Student: The target is large ribosomal subunit protein uL5: MNRLKEKYVKEVVPALMSKFNYKSIMQVPKIEKIVINMGVGDAVQNPKALDSAVEELTLIAGQRPVVTRAKKSIAGFRLRQGMPIGAKVTLRGERMYEFLDKLISVSLPRVRDFRGVSKKAFDGRGNYTLGIKEQLIFPEIDYDKVNKVRGMDIVIVTTANTDEEARELLALLGMPFQK

The starting nanobody, numbered sequentially along its chain, is: EVQLVESGGGVVQPGGSLRLSCAASGFLFIVYAMHWVRQAPGKGPEWVSSIMGLMGAKLYADSVKGRFTISRDNSKNTLYLQMNSLRPEDTALYYCARTKTEWNENPDDLSDFDYSSQGTLVTVSS

Folding the sequences together gives this model.
Amino acid sequence: MNRLKEKYVKEVVPALMSKFNYKSIMQVPKIEKIVINMGVGDAVQNPKALDSAVEELTLIAGQRPVVTRAKKSIAGFRLRQGMPIGAKVTLRGERMYEFLDKLISVSLPRVRDFRGVSKKAFDGRGNYTLGIKEQLIFPEIDYDKVNKVRGMDIVIVTTANTDEEARELLALLGMPFQK
Amino acid sequence: EVQLVESGGGVVQPGGSLRLSCAASGFLFIVYAMHWVRQAPGKGPEWVSSIMGLMGAKLYADSVKGRFTISRDNSKNTLYLQMNSLRPEDTALYYCARTKTEWNENPDDLSDFDYSSQGTLVTVSS
């Protein structure tokens, strides 16, 4: 069992029950899934940029991403329906916890002058969005093989009904929120 | 060349509604996070709302949650802000903005924006 999942069961659940006065363990919020997305703004000019993004995201997530494609032509930009524009992967279960643990414990501490992640990046329904500027903070990425620094968006989807509950869930799991 | 052109501002009674539009050109709109920012008379800029690119996640400032809805139509390169239940304190110059990169580490951090529109005035008064 992943150490972060164990922490959730043994430490986080009791703390949430106490803080929010839940009447049943079934009411306690949990992480449902993590979605990771790399948009590739230069894919039109450089088709190989997407291949690089897909390879790197596969290494980071431990799972092959789905290529995101344009659903309709976009006037004025010469983007045709079906052209690749990014890569997305959805993590659940053990891979989700392994990724989250690595993000919090290994990758985020590598950010230069790191001051924490935003407390405000919740959607009003208990889901959190985090942007990463450089894929290089992930240990799976080989610095010598990177041809372009790329970032990604990470959405942590929870079962919480409110942002306050979700924020506390993530804080108890070790998410380094800004003060 | 990147351009953002907003429209839809005006004068409205308290409790009323307005819809703002922001037309984008010169970049691959669908992969960028887009934002609404407002500046009330004599005050500094205040982040209002954001919508992520490919994932479409929507974020709101506490002051507008439940009343404002951000959306985008990627086929028209257009960003929208539906403002309902307007209050006098919503009076401000509203403008749309784009992040410097395809992602946004702190979506409410105004320093991460590289392009913005000139703004459209929304006045809520009886």
């Amino acid at each position: 069992m992943n150490r972060l999942k164990e922490k959730y069961v043994k430490e986080v659940v009791p703390a949430l029950m106490s803080k929010f006065n839940y009447k049943s363990i079934m009411q306690v919020p949990k992480i449902e899934k993590i979605v990771i997305n790399m948009g590739v703004g230069d894919a039109v000019q450089n088709p190989k940029a997407l291949d690089s993004a897909v390879e790197e995201l596969t290494l980071i997530a431990g799972q092959r991403p789905v290529v995101t494609r344009a659903k309709k032509s976009i006037a004025g930009f010469r983007l045709r329906q079906g052209m690749p524009i990014g890569a997305k992967v959805t993590l659940r279960g053990e891979r989700m916890y392994e990724f989250l643990d690595k993000l919090i414990s290994v990758s985020l501490p590598r950010v230069r002058d790191f001051r924490g992640v935003s407390k405000k990046a919740f959607d009003g329904r208990g889901n959190y969005t985090l942007g990463i500027k450089e894929q290089l903070i992930f240990p799976e990425i080989d610095y010598d093989k990177v041809n372009k620094v790329r970032g990604m968006d990470i959405v942590i989807v929870t079962t919480a009904n409110t942002d306050e509950e979700a924020r506390e869930l993530l804080a108890l799991l070790g998410m380094p929120f800004q003060k | 060349e990147v351009q953002l052109v907003e429209s839809g501002g005006g004068v409205v009674q308290p409790g009323g509604s307005l819809r703002l539009s922001c037309a984008a050109s010169g970049f691959l709109f669908i992969v960028y996070a887009m934002h609404w920012v407002r500046q009330a008379p004599g005050k500094g800029p205040e982040w209002v709302s954001s919508i992520m690119g490919l994932m479409g996640a929507k974020l709101y400032a506490d002051s507008v949650k439940g009343r404002f809805t951000i959306s985008r139509d990627n086929s028209k390169n257009t960003l929208y802000l539906q403002m309902n239940s307007l209050r006098p304190e919503d009076t401000a110059l509203y403008y749309c903005a784009r992040t410097k990169t395809e992602w946004n580490e702190n979506p409410d951090d105004l320093s991460d924006f590289d392009y913005s529109s000139q703004g459209t005035l929304v006045t809520v008064s009886s």

Tutor: Every structure and effect on binding here is a computer prediction rather than a measurement.

Student: How does L28Q+V31E fare?

Tutor: It ranks worse than the start. Binder L28 lies against target G41, F77 and L79, and binder V31 against target G39 and I85. Neither replacement can be placed reliably. Polar groups probably suit this greasy patch poorly, though the two mutations cannot be judged separately.

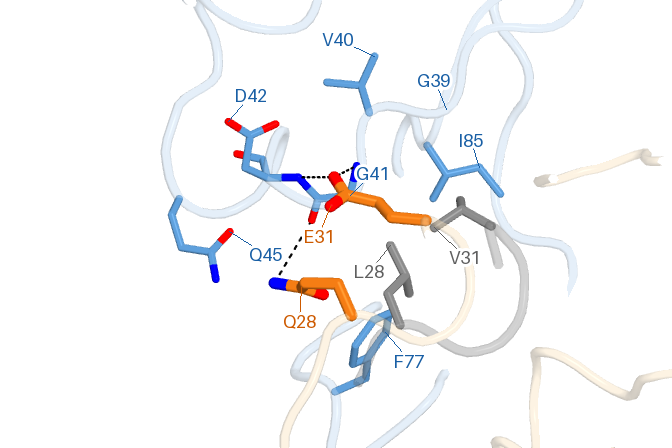
L28Q+V31E is shown near target G39, G41, F77 and I85, with old side chains gray, new ones orange and target residues blue. Here and below, any dashes link polar atoms that lie close in one sampled model; only those that persist from model to model count as bonds in the text.

Student: What about N104F?

Tutor: This design ranks better and becomes the best design so far. The asparagine only grazes target G131 and D153, whereas the phenylalanine's backbone hydrogen-bonds to D153. Binder D108 also gains a salt bridge with target K120. Since the new hydrogen bond uses the backbone, the ring may help by changing how the loop sits.

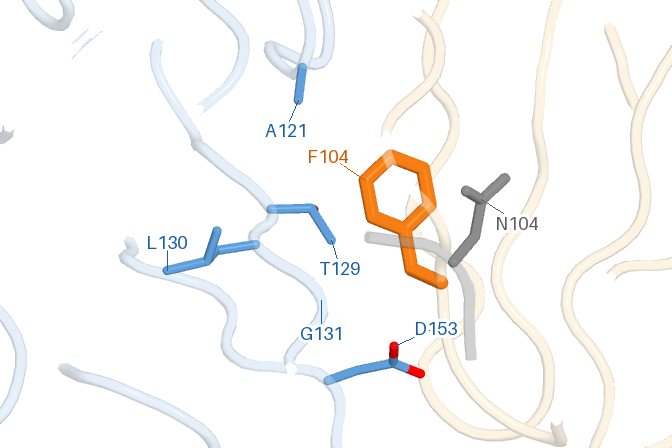
N104F is shown with target T129, G131 and D153.

Student: Keeping F104, what does L28Y do?

Tutor: It ranks worse, so leucine stays. Tyrosine keeps the contact with target G41 and trades L79 for V44 and F77, while binder V31 loses target G39. The larger ring may nudge its neighbour out of place.

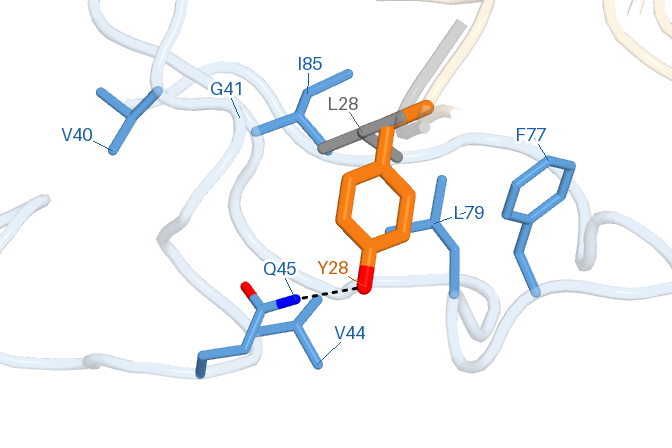
L28Y is shown with target G41, V44, F77 and L79.

Student: And V31W?

Tutor: That ranks far worse than the best design so far. Valine fits against target G39 and I85, but the prediction gives no dependable position for tryptophan. As glutamate here also belongs to a lower-ranked design, I infer that the spot suits a small hydrophobic side chain.

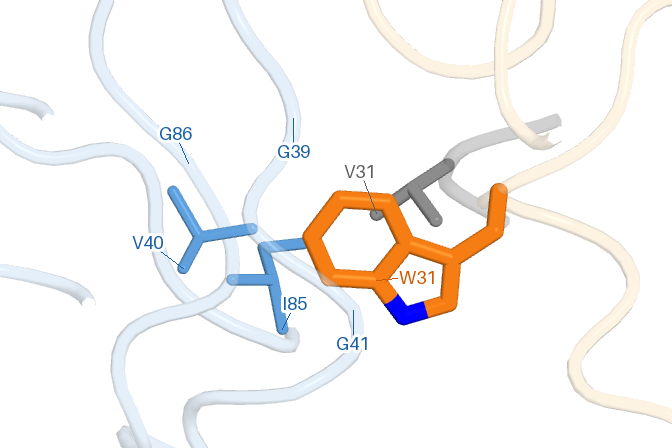
V31W is shown with target G39, G41 and I85.

Student: What happens with M55S?

Tutor: The design ranks better, and S55 is carried forward. Methionine touches target V35, N37, D153 and V155; serine exchanges all that for a hydrogen bond to D153. A small hydroxyl is plausibly a better partner for that carboxylate than a long nonpolar chain.

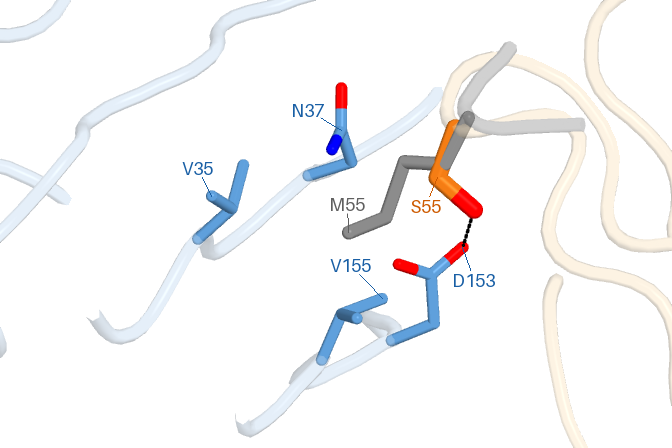
M55S is shown with target V35, N37, D153 and V155.

Student: How does L28I+E105G compare?

Tutor: It ranks far better, making it the best design so far. Isoleucine touches target G41 and F77, just as leucine does, while glycine gives up the glutamate's contact with target K133. Elsewhere, binder F104 gains contact with target G131, and binder D108 a hydrogen bond to target S118. Glycine might let the loop settle, but neither mutation can be credited alone.

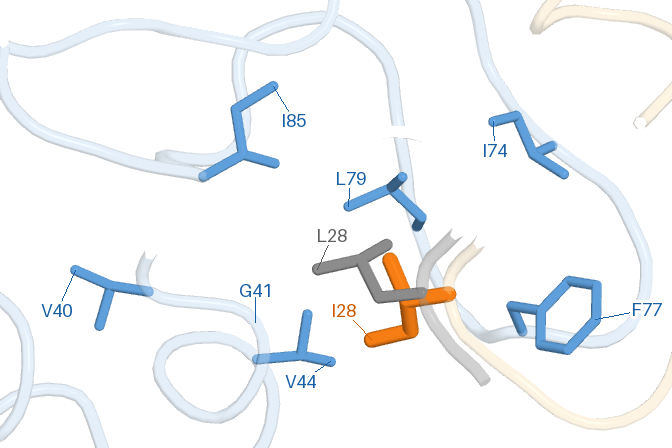
L28I is shown with target G41, F77 and L79.

Student: From there, what does D108V do?

Tutor: It ranks far worse. The aspartate hydrogen-bonds to target S118, forms a salt bridge with K120 and touches Q178. Valine has neither the charge nor the side-chain oxygens, and makes no lasting contact. A new salt bridge from binder D62 to target K120 apparently cannot compensate.

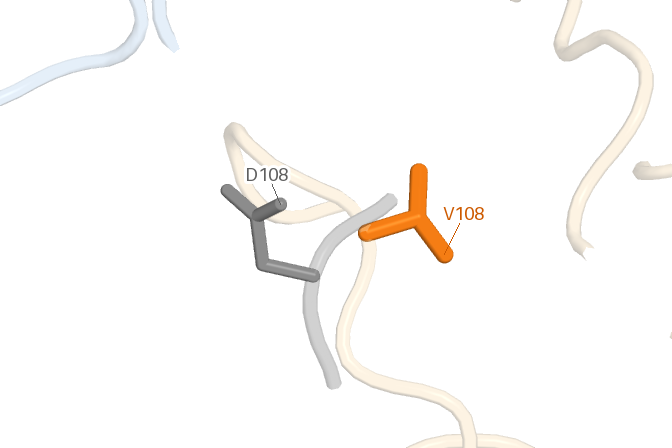
D108V is shown with the old binder laid onto the new pose and no target residue close enough to draw.

Student: And its neighbour, D109G?

Tutor: This also ranks far worse. Neither residue has a stable target contact, so direct interactions do not explain it. Binder W47 loses target K120, and binder Y60 loses its backbone hydrogen bond with target F122. Perhaps the aspartate supports a loop shape that glycine loosens.

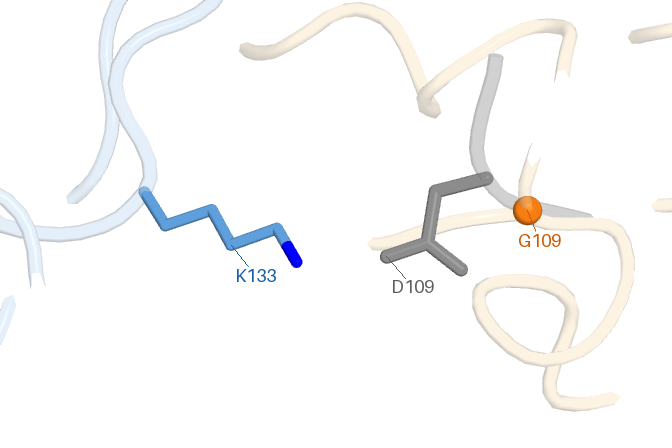
D109G is shown with target K133.

Student: Where does M52Q land?

Tutor: It ranks far worse than the best design so far. Methionine rests against target T129 and D153, and glutamine keeps only D153. The two are similar in length, so the polar amide may be a poor substitute for methionine's nonpolar tip beside the threonine.

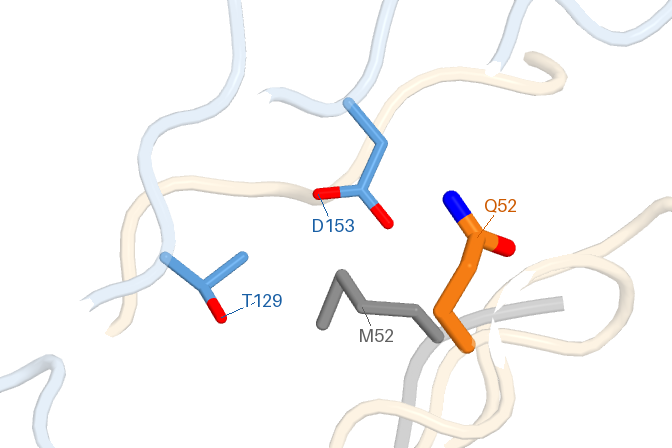
M52Q is shown with target T129 and D153.

Student: What comes of E102D+W103G?

Tutor: The pair ranks far worse. Binder E102 hydrogen-bonds to the backbone of target G41, despite the like charge of target D42 nearby, and binder W103 lies against target I132, K133, G151 and M152. Both replacements merely skim the surface. Aspartate may be too short for that bond, but its effect is entangled with the loss of the ring.

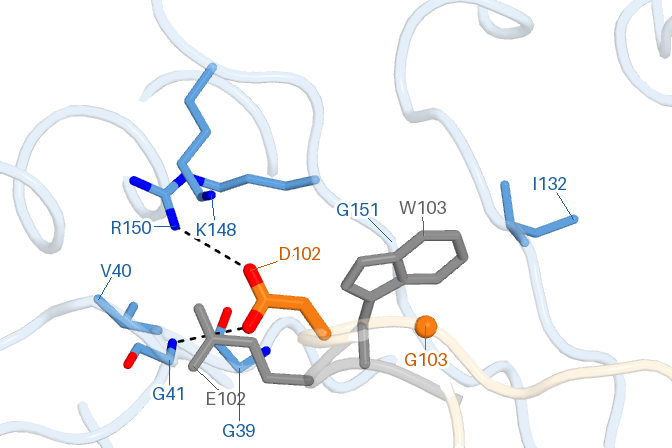
E102D+W103G is shown with target G41, I132, R150 and G151.

Student: How about L59R+G105S?

Tutor: Together they rank far worse. Arginine gains a hydrogen bond to the backbone of target T129 but loses leucine's contact with target F122. Serine only brushes target K133, where glycine has no stable contact, and binder D108 fits less closely against target S118 and Q178. Either mutation could be responsible.

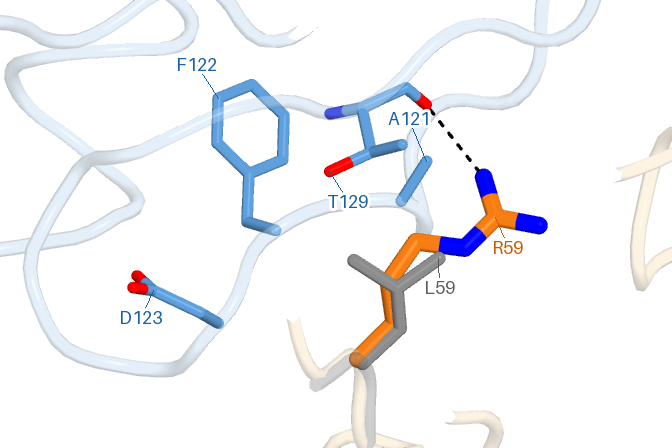
L59R is shown with target A121, F122, D123 and T129.

Student: What does L54Y change?

Tutor: The design ranks far worse. Leucine sits against target N37 and I85; tyrosine keeps I85 but swaps N37 for T68. Binder V31 loses target I85, and binder Y60 its backbone bond with target F122, suggesting that the bulky ring shifts the wider interface.

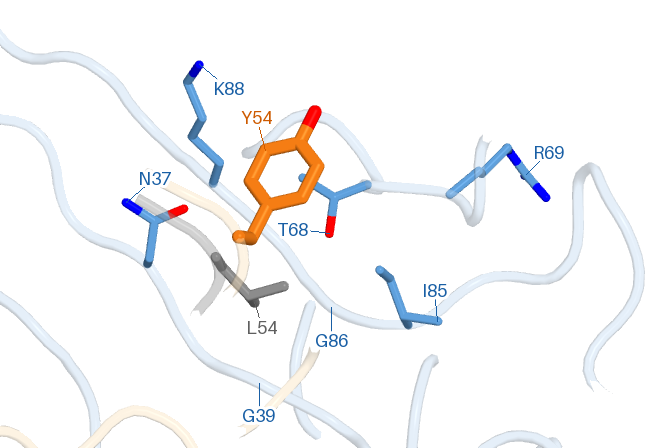
L54Y is shown with target N37, T68 and I85.

Student: And D108R?

Tutor: It ranks far worse too. The aspartate's bonds to target S118 and K120 disappear, and arginine puts a positive charge beside that lysine. Taken with the valine result, this points to a need for an acidic side chain here.

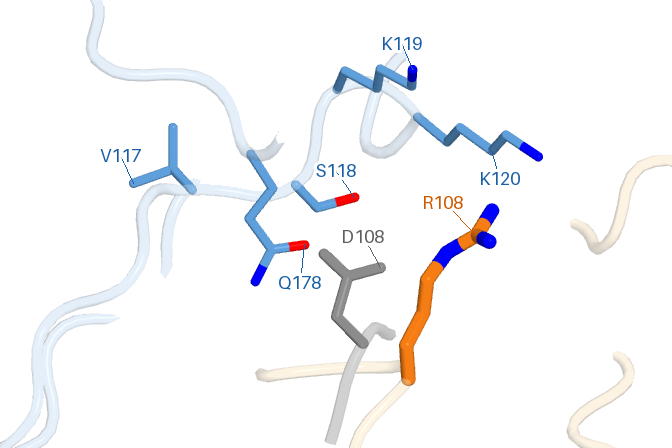
D108R is shown with target S118, K120 and Q178.

Student: How does L59I+W103G do?

Tutor: This one ranks better and becomes the best design so far. Isoleucine keeps target A121 and F122 while losing T129. Glycine gives up the tryptophan's contacts but forms a backbone-to-backbone hydrogen bond with target D153, perhaps because the loop can come closer. W103G also appears in a design that ranks far worse, so its effect may depend on the accompanying mutation; neither change is tested alone.

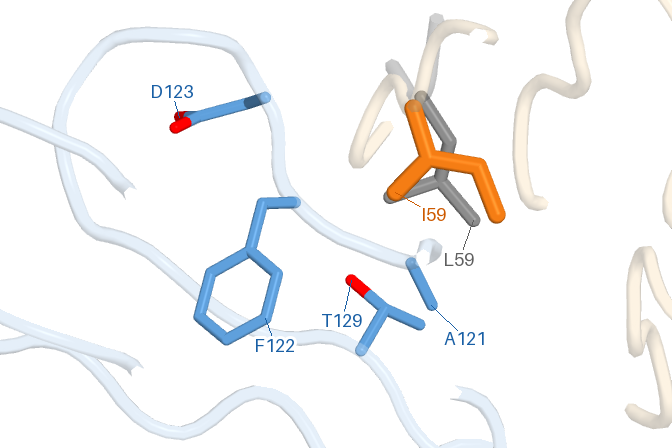
L59I is shown with target A121, F122 and T129.

Student: With those kept, what about G26F+L54D?

Tutor: It ranks far worse. Binder G26 hardly reaches target F77, and phenylalanine finds no lasting contact. Binder L54 nestles against target N37, T68, I85 and G86, whereas aspartate only grazes N37. Binder S55 and G103 both lose their hydrogen bonds to target D153. Losing the leucine looks the likelier cause, though the pair cannot prove it.

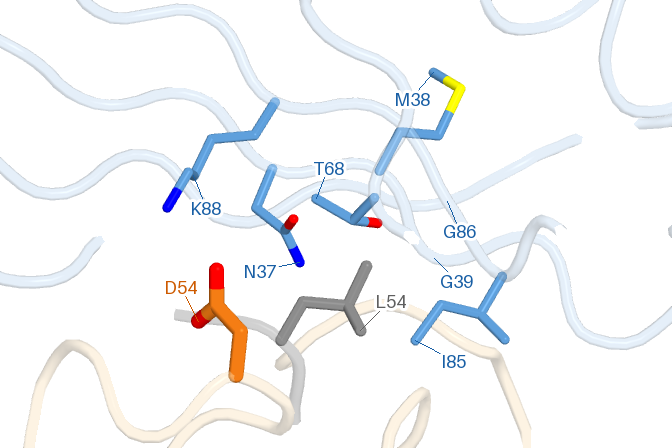
L54D is shown with target N37, T68, I85 and G86.

Student: Which design is best overall?

Tutor: The one carrying L28I+M55S+L59I+W103G+N104F+E105G. It ranks far better than the start, and its interface is predicted with confidence. Its sequence is: EVQLVESGGGVVQPGGSLRLSCAASGFIFIVYAMHWVRQAPGKGPEWVSSIMGLSGAKIYADSVKGRFTISRDNSKNTLYLQMNSLRPEDTALYYCARTKTEGFGNPDDLSDFDYSSQGTLVTVSS

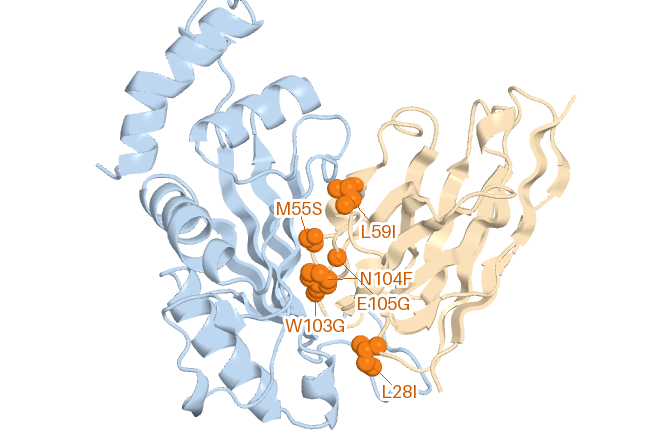
The whole final complex is shown with the target pale blue, the binder pale orange and side chains that differ from the start as orange spheres.

Student: So what does this target want from a binder?

Tutor: The predictions favor nonaromatic hydrophobic side chains at several positions: binder I28 against target F77, binder I30, V31 and L54 around target I85, binder M52 against target T129, and binder I59 against target A121 and F122.

They also favor matched polar partners. Binder S55 offers a small hydroxyl to target D153, binder E102 reaches the backbone of target G41, and acidic binder D108 sits at target S118, near K120. In the best design's long loop, glycines flank F104, which lies along target G131, I132 and K133. The backbones of binder G103 and Y60 bond to target D153 and F122, respectively.

The changes to avoid, by these predictions, are large rings at binder positions 28, 31 and 54, glutamine at 52, valine or arginine at 108, and glycine at 109, even though D109 has no stable target contact. Acidic residues at 31 and 54 also look unfavorable, although that evidence comes only from paired mutations.